The target is a bacterial NifU C-terminal domain-containing protein of the NIF system for FeS cluster assembly. The site considered here combines a partly hydrophobic helical surface with neighbouring loops.

Target sequence: MDTSTETVITITDEALEQITALRDQEAIPGLALGIRISGVGSQGFIYETAFLRPEDVDDGDHIEEHATIPVAIPQESVDQLRGSVLDLTPDTGGLVLRNPNPATPPLGDPSEDLELEGSVEERIRTLLDKRINPAIASHGGIATLVRVELPLAYLELGGGCQGCGLAAMTLRQGIEATIKDQIPEIDEVVDVTNHDLGENPFYV

The binder is a 116-residue nanobody with the starting sequence: EVQLVESGGGLVQPGRSLTLSCAASGFPVGNNAVGWYRQAPGKQRELVAAIFGRTTNYADSVKGRFTISRDNAKNSIYLQMNSLRPEDTALYYCAAHFVEQGEDYWGQGTQVTVSS

Predicted starting complex, target first:
Amino acid sequence: MDTSTETVITITDEALEQITALRDQEAIPGLALGIRISGVGSQGFIYETAFLRPEDVDDGDHIEEHATIPVAIPQESVDQLRGSVLDLTPDTGGLVLRNPNPATPPLGDPSEDLELEGSVEERIRTLLDKRINPAIASHGGIATLVRVELPLAYLELGGGCQGCGLAAMTLRQGIEATIKDQIPEIDEVVDVTNHDLGENPFYV
Amino acid sequence: EVQLVESGGGLVQPGRSLTLSCAASGFPVGNNAVGWYRQAPGKQRELVAAIFGRTTNYADSVKGRFTISRDNAKNSIYLQMNSLRPEDTALYYCAAHFVEQGEDYWGQGTQVTVSS
Repeated sequence: MDTSTETVITITDEALEQITALRDQEAIPGLALGIRISGVGSQGFIYETAFLRPEDVDDGDHIEEHATIPVAIPQESVDQLRGSVLDLTPDTGGLVLRNPNPATPPLGDPSEDLELEGSVEERIRTLLDKRINPAIASHGGIATLVRVELPLAYLELGGGCQGCGLAAMTLRQGIEATIKDQIPEIDEVVDVTNHDLGENPFYV
Repeated sequence: EVQLVESGGGLVQPGRSLTLSCAASGFPVGNNAVGWYRQAPGKQRELVAAIFGRTTNYADSVKGRFTISRDNAKNSIYLQMNSLRPEDTALYYCAAHFVEQGEDYWGQGTQVTVSS
């Protein structure tokens, strides 16, 4: 859905008041609020916020106006931040982002070197063989590349990756996170698994 | 502390609708796979609907009748149940899955009874 007239984030009135007060304390004209996702931790996305001088905003950043303050978001963070609400916590008065998007850590040992070479397809197959499938095998899962139609990768998922339960959904999202982390050409992983086991799409 | 509190259950006639709500605290609902399970007397607990990111899943028995949704600003999830049938009678639980702990957290449940 293209909603190009909509902002990426929403800022509550309470949060906007606090942000404006903090910006005004800097006594520097033209400051923007920069928001980016710098990583994924055990409790979700890791956010970095800062007031930025106009010259420090990158030319490619997404800029949106929130009443009296511009918000600058790096393009790589836009999709992961879409639909987030910047709010105040009632206890401390600190800022919090309430983000609708999943922050599943990539699978496997990130300290292990993995050399990915070749076409997008070849790199995905290597990633599946060397990192993803070993990581999901203990849960009985397997993932197979069906095809690539950039920016999409189509996978068939088996075993513990099948089904509708919360654990299976979480595992599928871990697979996607790993591919997107290691294969920059891929924006989305599509599950094309045949759901013959217990599913019938023609009878609802 | 993680908490999930369900509400909205009740007694309804077949063919009618209900909306269940689950208020979450202690974690953002948008960061986890969350959903609804139900358990009828003498049966095992079964998934009804789940949402994670932009992806939703439904049990075959409820597809086209039930809709799960999420409101991140209110940190809540909802189950809209239309065209209710007597076999939908069950205790409905809100649940969330946490990868680091490898476990699901559960609410106390809200009863839905569909009867003439």

Numbering is sequential along each chain and follows no antibody scheme. All structures and binding effects are model predictions, and experiments might show otherwise. Each candidate is compared with the reference, the best design so far.

The first candidate carries Phe52Val and Asn57Val in CDR2. The starting design has no reliable pose, so its residues have no assignable contacts. In short, binding is predicted to be worse. The candidate is also poorly placed, leaving the loss unexplained.

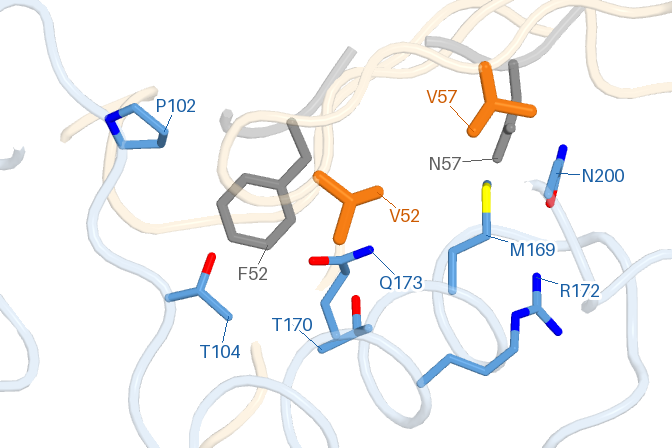
Phe52Val and Asn57Val near target Pro102, Met169 and Arg172, with old side chains gray, new ones orange and target residues blue. Here and below, any dashes link polar atoms that lie close in one sampled model; the text goes by what most predictions agree on, which may be fewer bonds.

Asn31Leu and Ala33Tyr add hydrophobic bulk to CDR1. The sequence containing them is predicted to bind more loosely, and no dependable pose shows why.

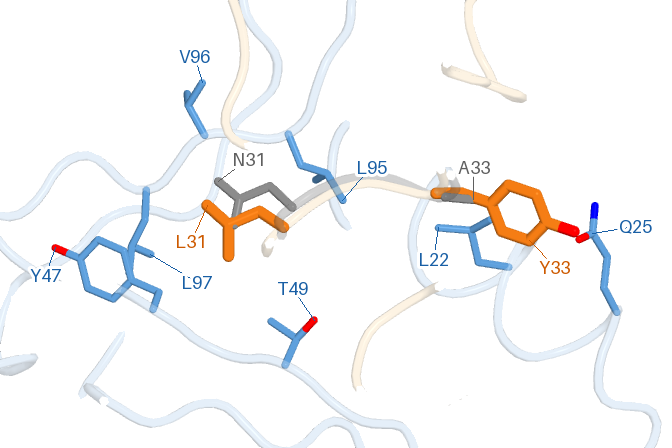
Asn31Leu and Ala33Tyr near target Leu22, Tyr47 and Leu95, with the old binder overlaid on the new pose.

Ala50Val and Thr55Val place two branched, nonpolar side chains in CDR2. Checked in silico, the pair looks like a downgrade, and the binding geometry stays unresolved.

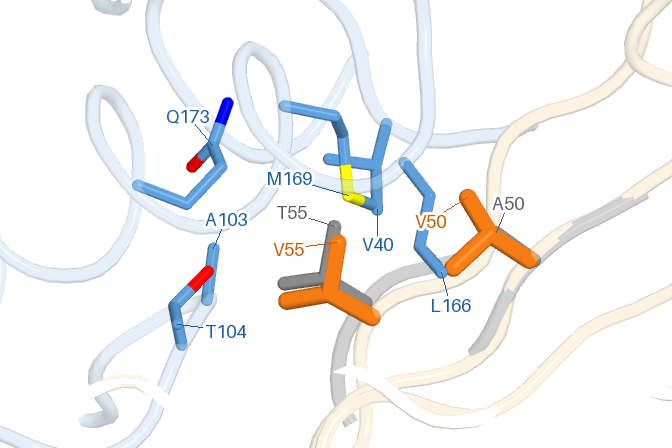
Ala50Val and Thr55Val near target Thr104, Leu166 and Met169.

Ala50Leu enlarges a small CDR2 residue, while Phe52Gln exchanges a ring for an amide. The change is predicted to hurt binding, again without a credible interface.

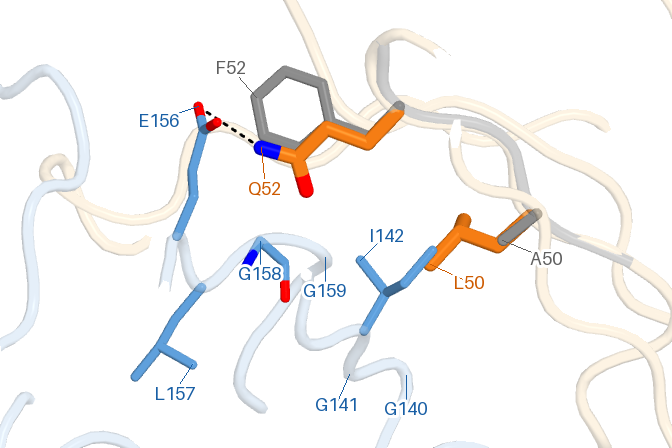
Ala50Leu and Phe52Gln near target Ile142, Glu156 and Leu157.

Ala50Met and Tyr58Phe in CDR2 accompany Ala96Thr in CDR3. The computed verdict is worsened binding, with a placement too uncertain to interpret.

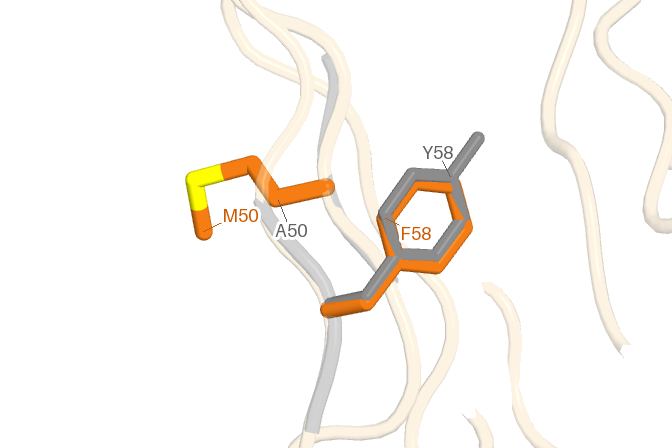
Ala50Met and Tyr58Phe, with no target residue close enough to draw.

Ala50Arg and Thr55Glu introduce opposite charges into CDR2. In brief, the predicted result is weaker binding. No clear pose emerges, and the starting design remains the reference.

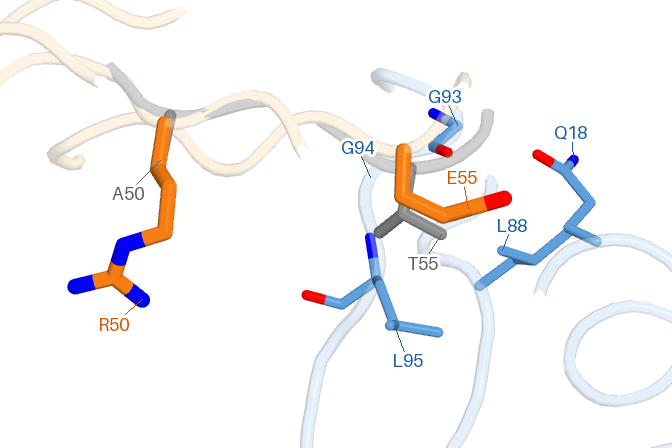
Ala50Arg and Thr55Glu near target Gln18, Leu88 and Leu95.

Gly102Asn gives a flexible CDR3 position a polar side chain. This sequence is predicted to bind more tightly and becomes the reference. A defined pose appears, with binder Asn102 against target His139. That contact may help settle the loop, as may the reduced backbone freedom that comes with replacing glycine.

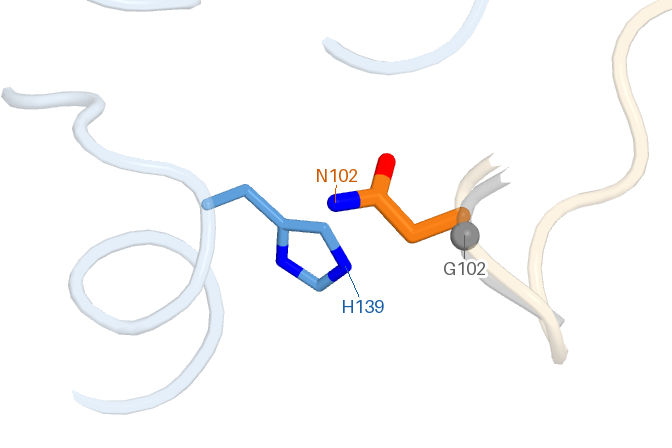
Gly102Asn beside target His139.

Glu100Tyr replaces a CDR3 acid that has no persistent contact with the target. Computationally, it looks like a downgrade and is not kept. The pose becomes uncertain, which the contacts do not explain.

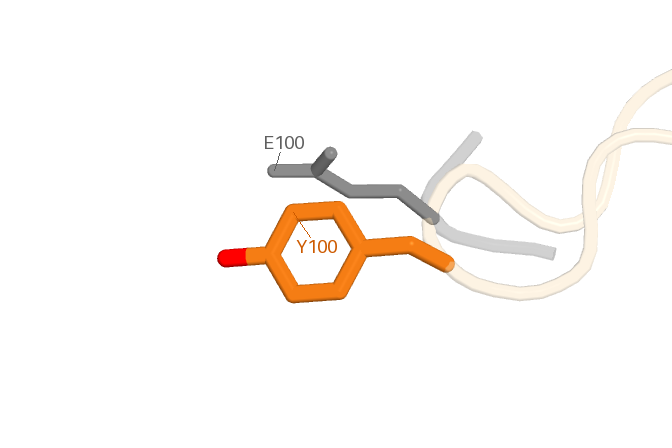
Glu100Tyr overlaid on the earlier pose, with no target residue close enough to draw.

Ala33Val enlarges a CDR1 residue that rests against target Leu166. The mutation is predicted to hurt binding severely, and the pose is lost. Alanine probably fits a space too tight for a branched side chain.

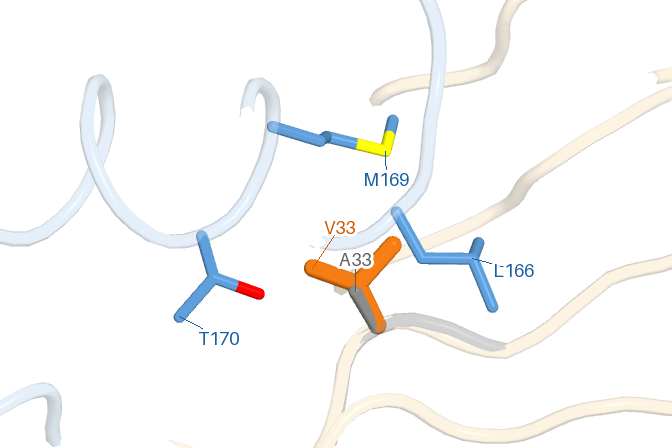
Ala33Val overlaid on the earlier pose, near target Leu166, Met169 and Thr170.

Arg54Tyr and Asn57Glu alter CDR2, where Arg54 grazes target Arg82 and Asn101, and Asn57 lies against target Cys164. The modelled verdict is greatly improved binding, and both mutations enter the reference. In a shifted pose, Tyr54 hydrogen-bonds to target Asn101 and contacts Pro102, while Glu57 lies against target Met169 and forms a salt bridge with Arg172.

Binder Phe52 loses target Pro102, but CDR1 gains contacts: Pro28 meets target Gln43, Gly30 makes a backbone-to-backbone hydrogen bond with target Ala103, and Asn31 bonds to the backbone of target Gly41. Charge pairing and the new hydrogen bonds plausibly contribute, although neither mutation is tested alone.

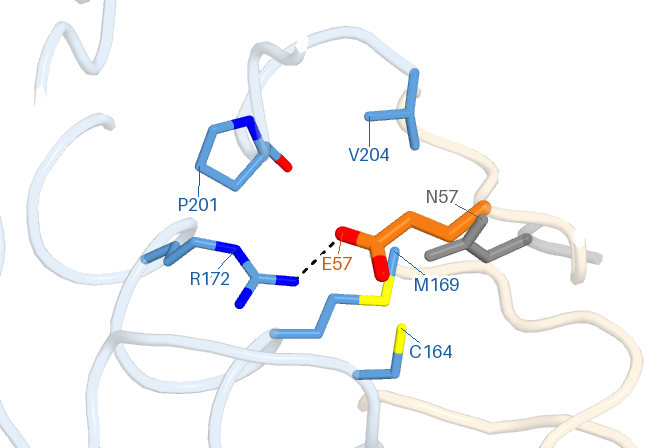
Asn57Glu near target Cys164, Met169 and Arg172.

Phe52Leu and Tyr54Thr remove two CDR2 rings. Phe52 sits against target Thr104, Met169, Thr170 and Gln173, and Tyr54 engages target Asn101 and Pro102. In short, binding is expected to be far worse. The pose shifts, with Leu52 touching target Pro102, Met169 and Gln173, and Thr54 only brushing target Pro100. Binder Gly30 and Asn31 lose their hydrogen bonds, and binder Thr55 loses one to target Gln173. The smaller side chains may together fail to hold the loops in register.

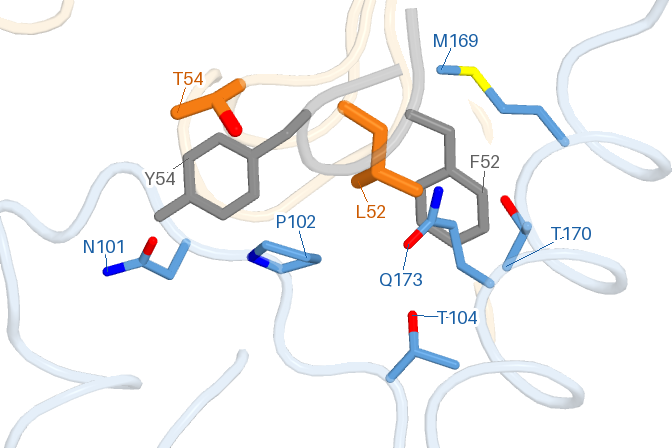
Phe52Leu and Tyr54Thr near target Asn101, Pro102, Met169 and Gln173.

Ala33Tyr and Phe52Leu change the binder residues resting on target Leu166 and on the patch around target Met169, respectively. The sequence containing both is predicted to bind far more loosely and has no trustworthy pose. Crowding at position 33 would agree with the valine result, although Leu52 may share the cost.

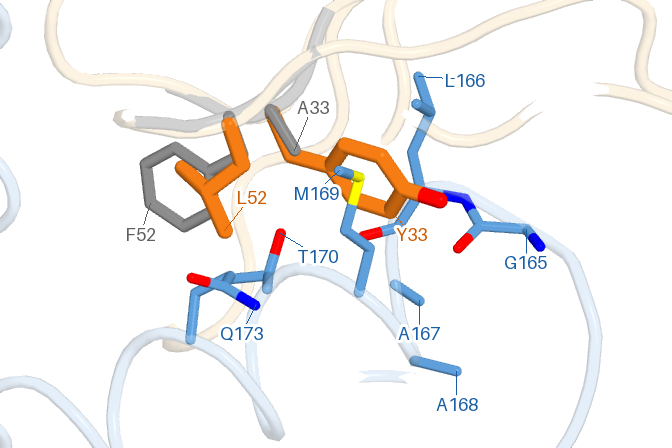
Ala33Tyr and Phe52Leu overlaid on the earlier pose, near target Leu166, Met169 and Thr170.

Phe52Lys and Tyr54Met replace the rings facing target Met169 and Pro102, while Ala95Lys lengthens a CDR3 residue that skims target Leu166. In silico, this looks like a major downgrade. No new contacts can be assigned, but placing charges beside hydrophobic surface is a possible cause.

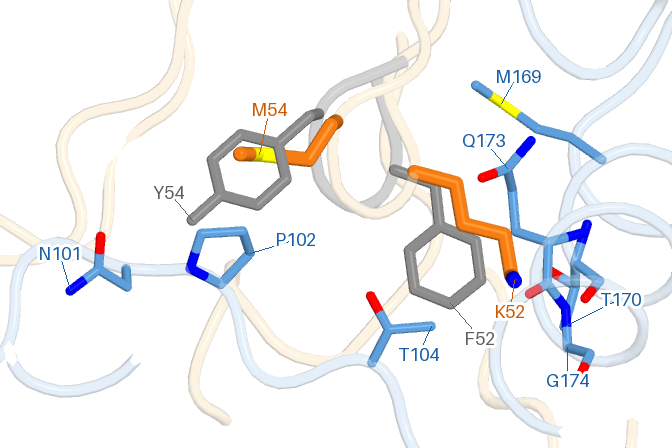
Phe52Lys and Tyr54Met overlaid on the earlier pose, near target Asn101, Pro102 and Met169.

Pro28Leu, Ala33Asn and Thr56Trp span CDR1 and CDR2. The original residues touch target Gln43, Leu166 and, marginally, Met169, respectively. The change is expected to hurt binding greatly, and the binder has no settled placement. Enlarging Ala33 is again suspect, but its effect cannot be separated from losing a rigid proline or adding a bulky tryptophan.

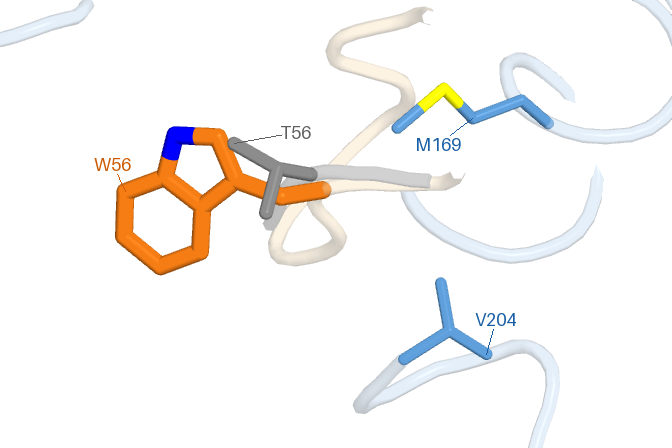
Thr56Trp overlaid on the earlier pose, near target Met169 and Val204.

Gly53Ser, Tyr54Pro and Ala95Val come together. Gly53 lightly contacts target Pro102 and Thr104, Tyr54 bonds to target Asn101, and Ala95 just reaches target Leu166. The predicted verdict is much worse binding, with no reliable pose. Proline cannot supply the tyrosine side chain's interactions, and introducing it while removing the adjacent glycine may distort the CDR2 turn.

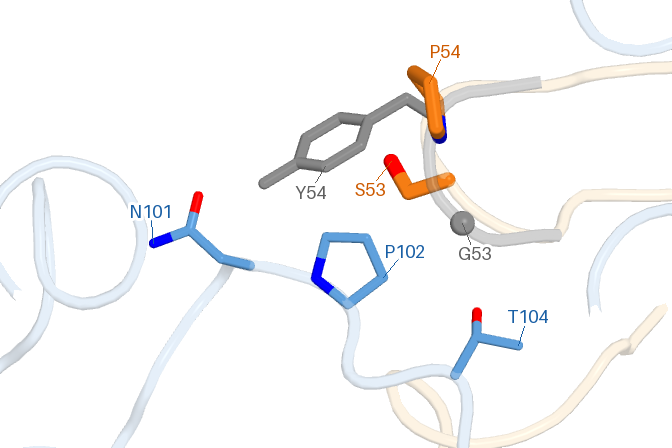
Gly53Ser and Tyr54Pro near target Asn101, Pro102 and Thr104.

Tyr54Arg restores the original CDR2 residue, alongside Val99Tyr and Glu100Tyr in CDR3. In the reference, Tyr54 engages target Asn101 and Pro102, Val99 touches target His139 and Thr170 with a backbone hydrogen bond to the histidine, and Glu100 has no stable partner. In brief, binding is predicted to be far better, and all three mutations are carried forward.

The pose shifts and Arg54 makes no lasting contact. Tyr99 nestles against target Pro105, His139, Thr170 and Leu171, while Tyr100 covers target Val40, Gly41 and Ser42 and hydrogen-bonds to the Val40 backbone. CDR1 gives up the earlier contacts of Pro28, Gly30 and Asn31, and Asn31 now bonds to the backbone of target Asn99, Asn101 and Ala103. Broader aromatic packing probably helps outweigh these losses. Because Glu100Tyr alone is unfavorable in an earlier reference, its value appears to depend on the surrounding residues or the pose.

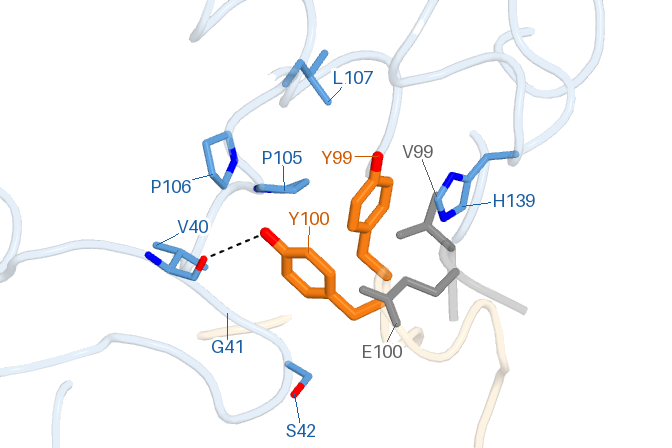
Val99Tyr and Glu100Tyr near target Val40, Gly41, Ser42, Pro105 and His139.

His97Ile replaces a CDR3 ring lying against target Leu166, Ala167 and Thr170. This sequence is predicted to bind much more loosely, and its pose is undefined. Histidine's flat shape or polarity may suit this spot in a way that a branched aliphatic group does not.

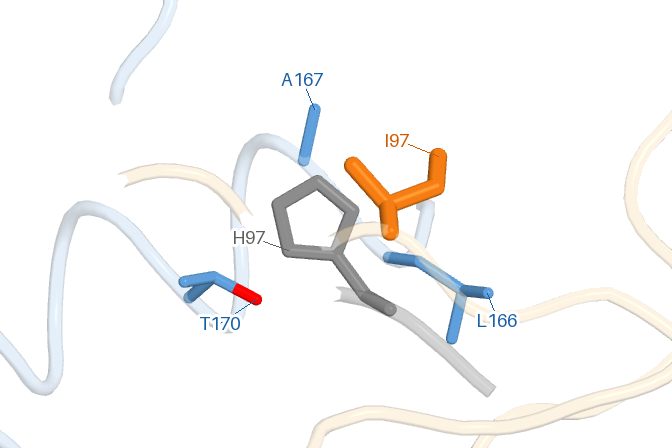
His97Ile near target Leu166, Ala167 and Thr170.

The best design overall carries Asn57Glu, Val99Tyr, Glu100Tyr and Gly102Asn. It has a confidently modelled interface and is predicted to bind far better than the start.

Final sequence: EVQLVESGGGLVQPGRSLTLSCAASGFPVGNNAVGWYRQAPGKQRELVAAIFGRTTEYADSVKGRFTISRDNAKNSIYLQMNSLRPEDTALYYCAAHFYYQNEDYWGQGTQVTVSS

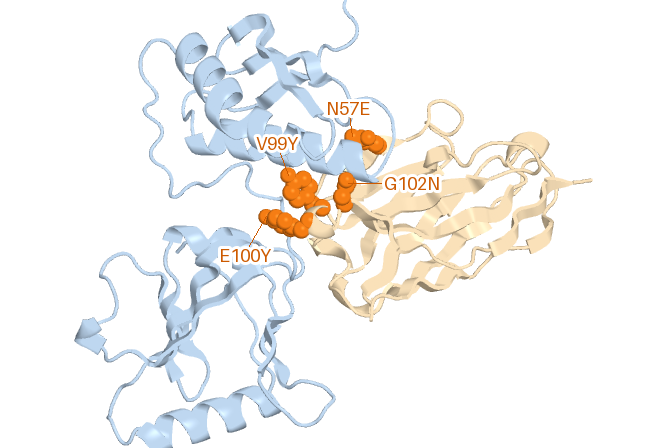
The final complex, with the target pale blue, the binder pale orange and side chains that differ from the start as orange spheres.

The predictions favor a binder that closely covers the target helix from Leu166 to Gln173. On the binder, this means a small Ala33, an aromatic Phe52 and the ring of His97, with an acidic Glu57 opposite target Arg172 and support from Ala50, Thr55 and framework Tyr37 and Leu47. For the surrounding target loops, they favor paired tyrosines at binder positions 99 and 100, Asn102 against target His139, and Asn31 bonding to the target backbone. Single mutations support Ala33, His97 and Asn102 directly, whereas the other preferences rest on combined mutations or modelled contacts. The predictions argue against enlarging Ala33, exchanging His97 for a branched aliphatic residue and, less conclusively, removing the Phe52 ring or adding bulk at Ala50.